Designing a minibinder against a TetR family regulator

A tyrosine on a target helix offers its ring to the binder, amid a small nonpolar patch and several lysines. The target is a TetR family transcriptional regulator from Sediminispirochaeta smaragdinae, and the binder is a 64-residue miniprotein that meets it with two helices.

Target sequence: MQVLKEEIRMRILHAAVESFYVDGFAKSKMKTIAEHATIPVGLVYSYYKSKKDLLDAVVMPVYRKITTLLRNESAGNNDTHYFFETEIPFLIDLLETDRKQAVILIDKCAGTKYEAAKDEFINLAKTHIKNYITSKKVTDMEVKDDLFHHMLATNLMESFFEITRHYKDAEWAKKMIALLAQYHFYGLEGL

Starting binder sequence: MTEEQKAALKKLLREQYDQSLIDMEDLVSALDKAGANVNFDEAEKIIYGIHQAFETAINAVDDL

This is the structural model for those sequences.
């Protein structure tokens, strides 16, 4: 009984991931998800009260992983280079486990409570970049401009999102993340 | 009713109720495409409430 319920839940979640990934949240329908899961639509409603509840189950785990990573930083005490090098195994696990869910979260959630998630992640990264630049006692006044910090955060986060969208395998992703971190760190050191 | 008759009735009710839920979702979609400014949150609450009524009715077959 419990094993069968978990199997059905996983079939629903898998079908939802595919539907949200391909069509986005707004265009996805519960009946289509049920059809792809080979489950009557009434049974889907026994597990999830709404399409929004189903979206939560799909993206909330990866949302929490990303926010935890971006908030759980010793960034005030570590530079961006150490942050990326320490967290590379975590990022690879996220891409191997939750890649489609991450793409849904950042690209496919228009009109939902997750609509601003990408901006939230960029703002969290901006805080780390601002703290790093402030700690380096930079003399150029424009380097302290909030727009410049936002630009750097946007570039960093959008580059990681591109790696996520085009993920090939763990070795490729590790190399791409390392190159991104090196590019970002060298740029910061040159300020 | 025999257990076989109850099972057959539940099967027929589930098929009809599933089609009714599908038709309701299609109606909401058609209204949205027609520009009716559909409140999707309320529409989903109504659909879920009807699903609960269907399950109650199916379970009541055991008492026949």
């Amino acid at each position: 009984m419990q094993v069968l319920k978990e199997e059905i839940r996983m079939r629903i979640l898998h079908a939802a991931v595919e539907s949200f990934y391909v069509d986005g949240f707004a265009k996805s329908k519960m009946k289509t998800i049920a059809e792809h899961a080979t489950i009557p639509v009434g049974l889907v409603y026994s597990y999830y009260k709404s399409k929004k509840d189903l979206l939560d189950a799909v993206v909330m785990p990866v949302y929490r992983k990303i926010t935890t990573l971006l908030r759980n930083e010793s960034a005030g005490n570590n530079d961006t280079h150490y942050f990326f090098e320490t967290e590379i195994p975590f990022l690879i696990d996220l891409l191997e486990t939750d890649r489609k869910q991450a793409v849904i979260l950042i690209d496919k959630c228009a009109g939902t409570k997750y609509e601003a998630a990408k901006d939230e992640f960029i703002n969290l990264a901006k805080t780390h970049i601002k703290n790093y630049i402030t700690s380096k006692k930079v003399t150029d006044m424009e380097v302290k401009d909030d727009l410049f910090h936002h630009m750097l955060a946007t570039n960093l986060m959008e580059s990681f999102f591109e790696i996520t969208r085009h993920y090939k395998d763990a070795e490729w992703a590790k190399k791409m993340i390392a190159l991104l971190a090196q590019y970002h760190f060298y740029g910061l050191e040159g300020l | 009713m025999t257990e076989e008759q109850k099972a057959a009735l539940k099967k027929l009710l589930r098929e009809q109720y599933d089609q009714s839920l599908i038709d309701m979702e299609d109606l909401v979609s058609a209204l949205d495409k027609a520009g009716a400014n559909v409140n999707f949150d309320e529409a989903e609450k109504i659909i879920y409430g009807i699903h609960q009524a269907f399950e109650t009715a199916i379970n009541a077959v055991d008492d026949l």

Each variant is made from the parent sequence, meaning the best design so far, and compared with it. All structures and all effects of edits are inferred by computation, not measured.

Problem 1. The binder gets glutamate in place of Lys45, which has no steady contact, and alanine in place of Ile47, which rests against target Tyr45. Is predicted binding better, worse or the same?

Solution. Far worse, and the binder can no longer be placed with confidence. Alanine may be too short to cover the tyrosine ring, though the charge reversal could also contribute.

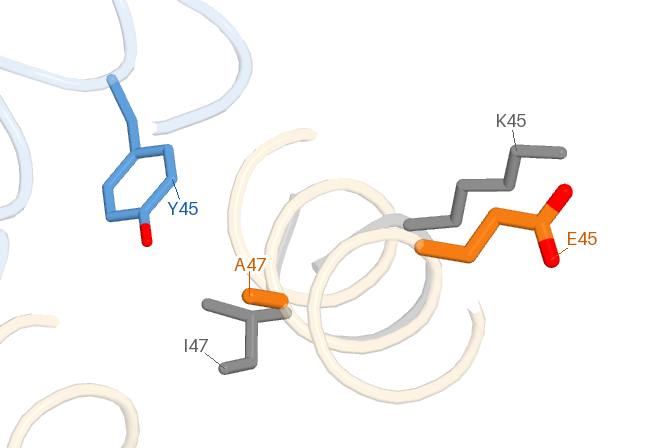
Alanine in place of Ile47 and glutamate in place of Lys45, with old side chains gray, new ones orange and target Tyr45 blue. Here and below, any dashes link polar atoms that lie close in one sampled model; some don't hold up in repeat predictions, and the text doesn't count them.

Problem 2. This variant has tyrosine in place of Glu44 and valine in place of His51. The glutamate touches target Ser50 and hydrogen-bonds to the backbone of target Lys51, while the histidine lies against target Gly42, Tyr45 and Ser46. Briefly, what happens to predicted binding?

Solution. It is greatly impaired, and no reliable arrangement emerges. Losing an acid beside lysines may hurt, as may trading a flat ring for a short branched side chain.

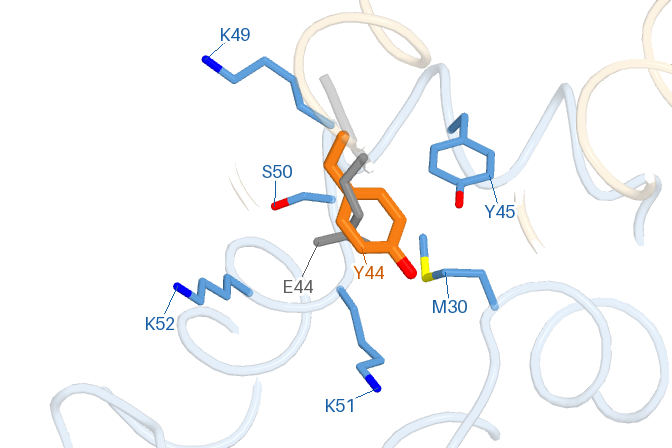
Tyrosine in place of Glu44, with target Lys49, Ser50, Lys51 and Lys52.

Problem 3. Take glycine in place of Asp18 and glutamine in place of Glu25. The aspartate hydrogen-bonds to the target backbone at Val41 and Gly42, and the glutamate does so at Met30 and Lys31. Would this be a stronger or a weaker candidate?

Solution. Much weaker, the prediction suggests, with no settled position on the target. Carboxylates are good partners for exposed backbone NH groups, and this variant probably weakens both such anchors.

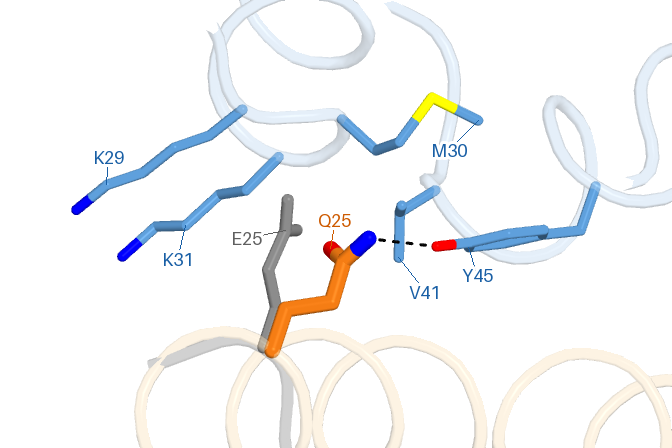
Glutamine in place of Glu25, with target Lys29, Met30 and Lys31.

Problem 4. The edits are leucine in place of Ile22, which touches target Lys31 and Val41, and aspartate in place of Glu44, beside target Ser50 and Lys51. Is modelled binding diminished?

Solution. Yes, sharply, and the docking becomes uncertain. Both edits keep their chemical class, so geometry is the likely cause: aspartate has less reach, and leucine branches differently.

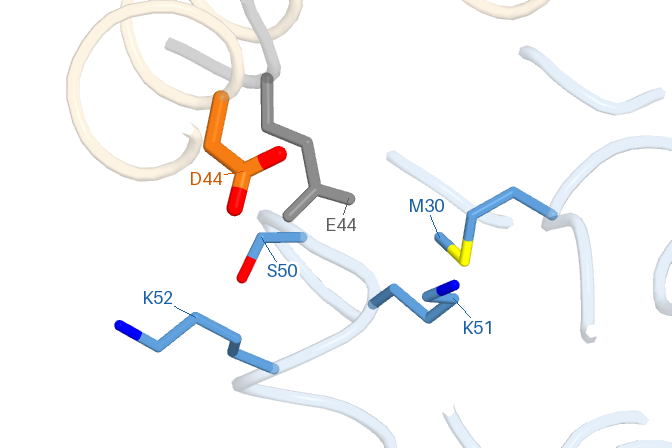
Aspartate in place of Glu44, with target Met30, Ser50, Lys51 and Lys52.

Problem 5. Consider methionine in place of Leu21, which leans on target Val41, and tyrosine in place of Glu44, which bonds to the backbone of target Lys51. Is predicted binding preserved, improved or reduced?

Solution. Greatly reduced, with no dependable contacts to inspect. Tyrosine at binder position 44 has now fared badly with two different partners, which casts suspicion on it without clearing the methionine.

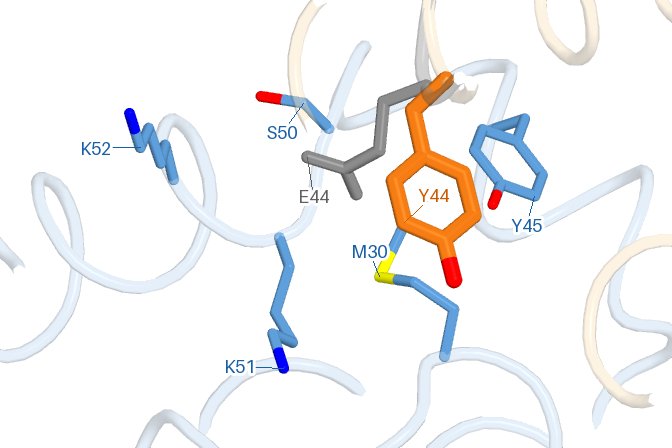
Tyrosine in place of Glu44, overlaid on the parent's pose, with target Ser50, Lys51 and Lys52.

Problem 6. The binder carries histidine in place of Asp18, which meets target Pro40, Val41 and Gly42, and glutamine in place of Glu44, next to target Ser50. Does this compromise modelled recognition?

Solution. Yes, severely, and the binder's placement is unclear. Glutamine keeps roughly the shape of glutamate, so lost charge may matter, but so may the bulk of the histidine.

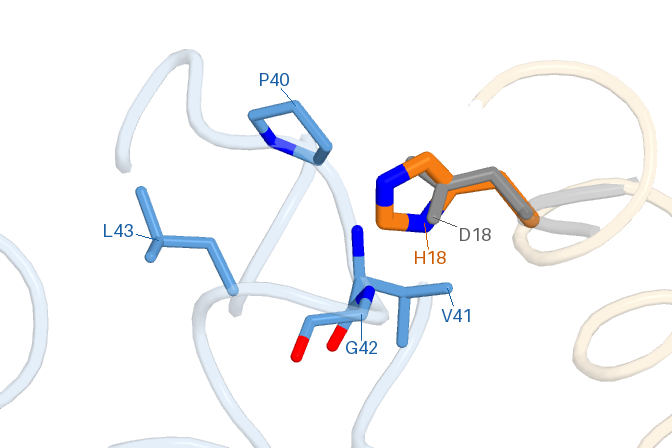
Histidine in place of Asp18, overlaid on the parent's pose, with target Pro40, Val41, Gly42 and Leu43.

Problem 7. This variant has tyrosine in place of Ile22, a neighbour of target Lys31 and Val41, and tryptophan in place of Glu44, a neighbour of target Ser50 and Lys51. Is it expected to bind better, worse or the same?

Solution. Far worse, and no convincing complex forms. Either large ring could crowd its site, and tryptophan cannot accept a backbone hydrogen bond as glutamate does.

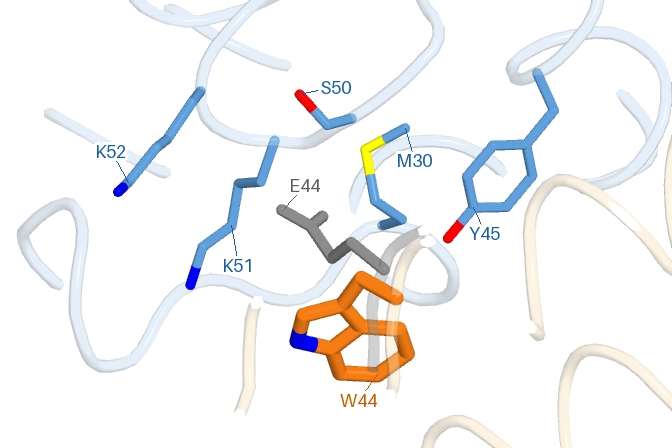
Tryptophan in place of Glu44, overlaid on the parent's pose, with target Ser50, Lys51 and Lys52.

Problem 8. Take asparagine in place of Glu44, which touches target Ser50, and phenylalanine in place of His51, which covers target Gly42, Tyr45 and Ser46. In brief, what is the effect on computed binding?

Solution. It is heavily impaired, leaving the orientation in doubt. Every variant lacking binder Glu44 has fallen far, suggesting that its length and charge both matter, although it has never been changed alone.

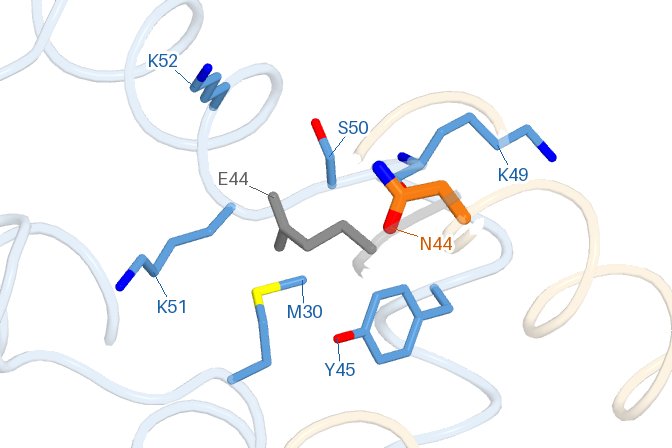
Asparagine in place of Glu44, with target Lys49, Ser50, Lys51 and Lys52.

Problem 9. The binder receives glutamate in place of both Gln19 and Gln52, neither of which is in steady touch with the target. Would it be a stronger or a weaker candidate?

Solution. Weaker, by prediction, though the drop is smaller than the earlier ones. The binder again lacks a trustworthy position, and the contacts do not explain why.

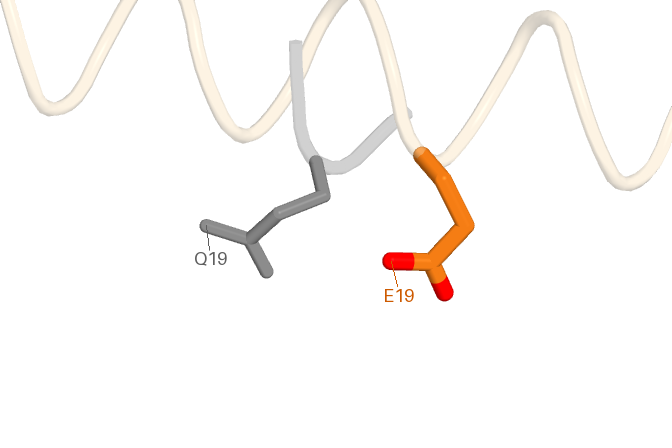
Glutamate in place of Gln19, with no target residue near enough to draw.

Problem 10. The edits are serine in place of Asp26, which forms a salt bridge with target Lys31, and glutamate in place of Tyr48, which lies along target Lys49. Is predicted binding diminished?

Solution. Yes, greatly, and the complex is poorly defined. Serine cannot keep the salt bridge, and glutamate may be a poor substitute for a ring against the lysine's hydrocarbon stem. The starting design remains the parent sequence.

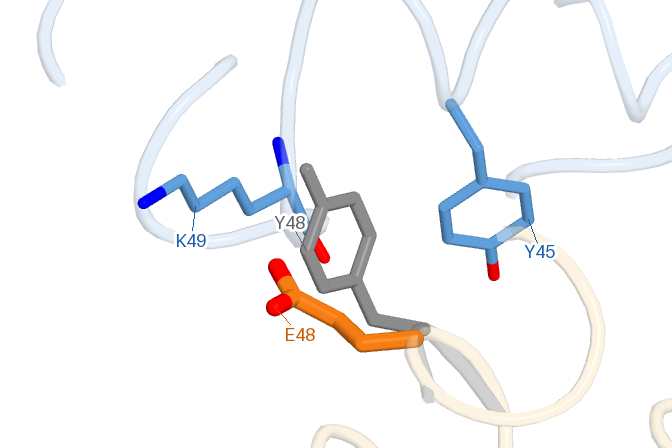
Glutamate in place of Tyr48, overlaid on the parent's pose, with target Tyr45 and Lys49.

Problem 11. Consider glutamate in place of Leu12, which has no lasting target contact, and tyrosine in place of His51, which sits against target Gly42, Tyr45 and Ser46. Does this compromise modelled recognition?

Solution. No, it improves, and both edits enter the parent sequence. Binder Tyr51 keeps the histidine's partners, while Glu12 stays out of steady contact. Elsewhere, binder Tyr17 reaches target Gly42, Leu21 reaches target Tyr45, and Asp26 gains a salt bridge to target Lys29, though Glu25 loses its packing against target Lys31. The larger ring may seat the binder better, but its share cannot be separated from that of Glu12.

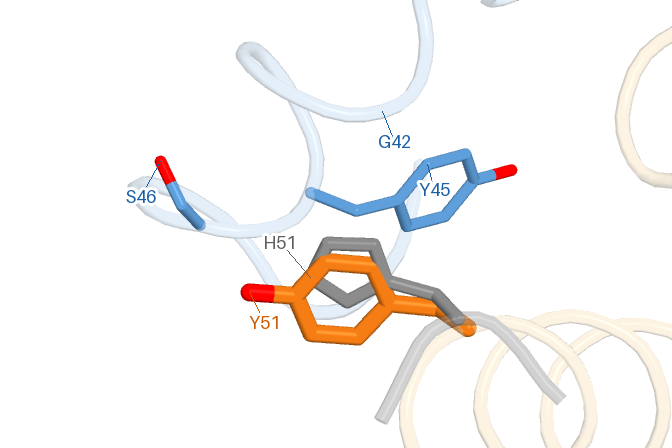
Tyrosine in place of His51, with target Gly42, Tyr45 and Ser46.

Problem 12. This variant has arginine in place of Tyr17, which touches target Gly42, and leucine in place of Phe40, which has no regular target partner. Is predicted binding preserved, improved or reduced?

Solution. Greatly improved, and both edits are carried forward. Binder Arg17 still touches target Gly42, and Leu40 gains no partner. Binder Glu44 now rests against target Lys52 and gives up its backbone bond to target Lys51, while Asp18 leaves target Pro40. The helices may settle slightly differently, but these contacts do not readily explain so large a gain.

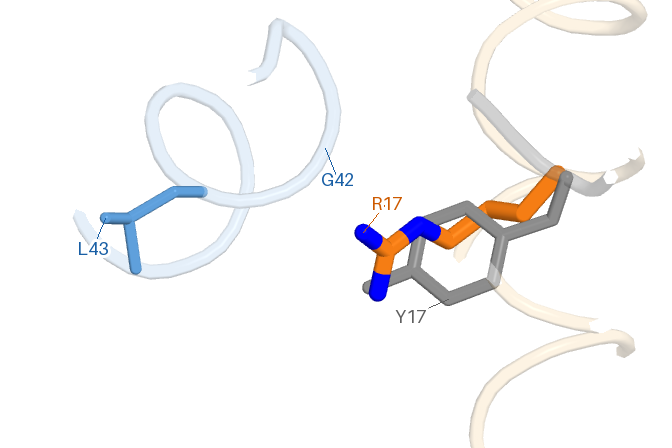
Arginine in place of Tyr17, with target Gly42 and Leu43.

Problem 13. The binder gets proline in place of Glu3 and alanine in place of Met24, both without steady target contacts. Is computed binding better, worse or the same?

Solution. About the same, so the parent sequence stays. Neither new residue engages the target, and proline is probably tolerated because it sits so near the start of a helix.

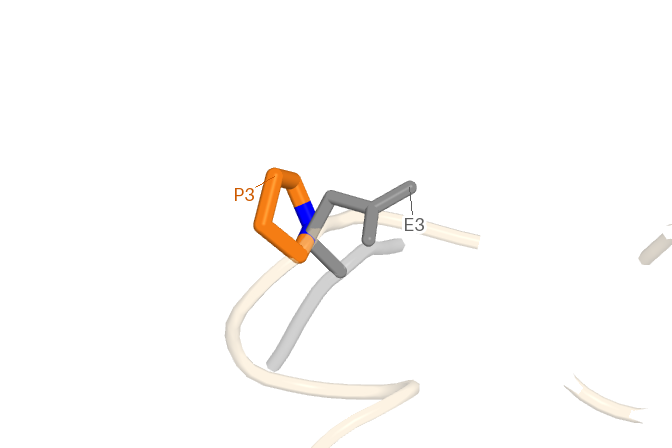
Proline in place of Glu3, with no target residue near enough to draw.

Problem 14. Take glutamate in place of Gln5 and alanine in place of Thr56, neither of which consistently meets the target. Would this be a stronger or a weaker candidate?

Solution. Neither; it is predicted to be roughly equivalent, and the edits are not kept. Both new side chains remain outside the interface, which likely explains the indifference.

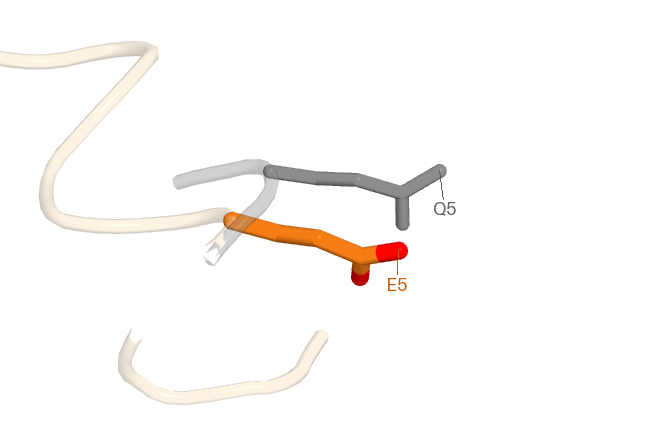
Glutamate in place of Gln5, with no target residue near enough to draw.

Problem 15. The edits are histidine in place of Arg17, which touches target Gly42, and tyrosine in place of Asp18, which touches target Val41 and hydrogen-bonds to the backbone of target Gly42. Is predicted binding diminished?

Solution. Yes, greatly, and the parent sequence stands. Binder His17 has no steady contact, and Tyr18 spreads over target Pro40, Val41 and Gly42 without the hydrogen bond. Added packing probably cannot replace that anchor, though losing the arginine may also count.

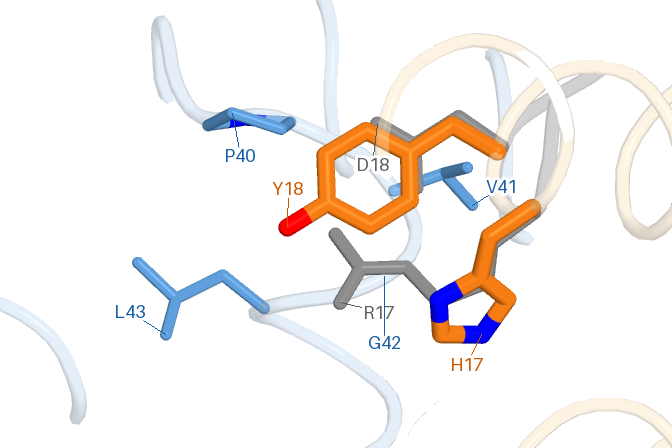
Tyrosine in place of Asp18 and histidine in place of Arg17, with target Pro40, Val41, Gly42 and Leu43.

The best design overall is variant 12, carrying Glu12, Arg17, Leu40 and Tyr51. It is predicted to bind far better than the starting design, with a confidently modelled interface.

Final binder sequence: MTEEQKAALKKELREQRDQSLIDMEDLVSALDKAGANVNLDEAEKIIYGIYQAFETAINAVDDL

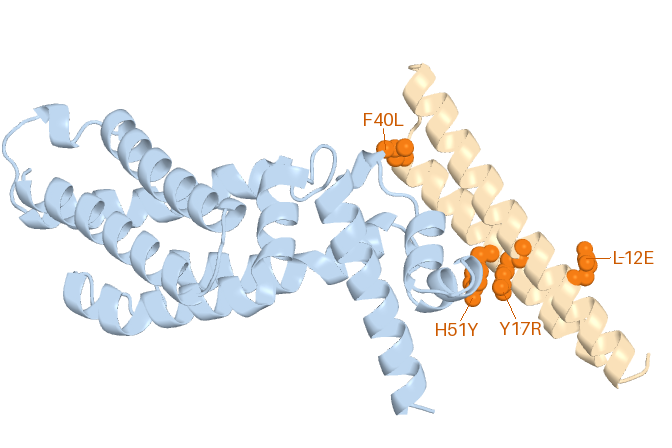
The final complex, with the target pale blue, the binder pale orange and side chains that differ from the start as orange spheres.

The predictions favor a binder that offers well-placed acids to this target's backbone and lysines. Binder Asp18 hydrogen-bonds to the target backbone at Gly42, Glu25 at Met30 and Lys31, and Glu44 at Lys52. Binder Asp26 forms salt bridges with target Lys29 and Lys31, and binder Asp41 with target Lys52.

They also favor nonpolar side chains at binder Leu21, Ile22 and Ile47, which together cover target Val41 and Tyr45. Rings suit binder Tyr48, against target Lys49, and binder Tyr51, against target Tyr45 and Ser46. Within the binder, Tyr51 is favored together with Glu12, and Arg17 together with Leu40.

Because all edits come in pairs, no single position is isolated. The most consistent warning is against replacing binder Glu44 or Asp18, even with a close relative in the case of Glu44. Trimming the nonpolar contacts or adding acids indiscriminately also looks unfavorable, despite the target's many lysines.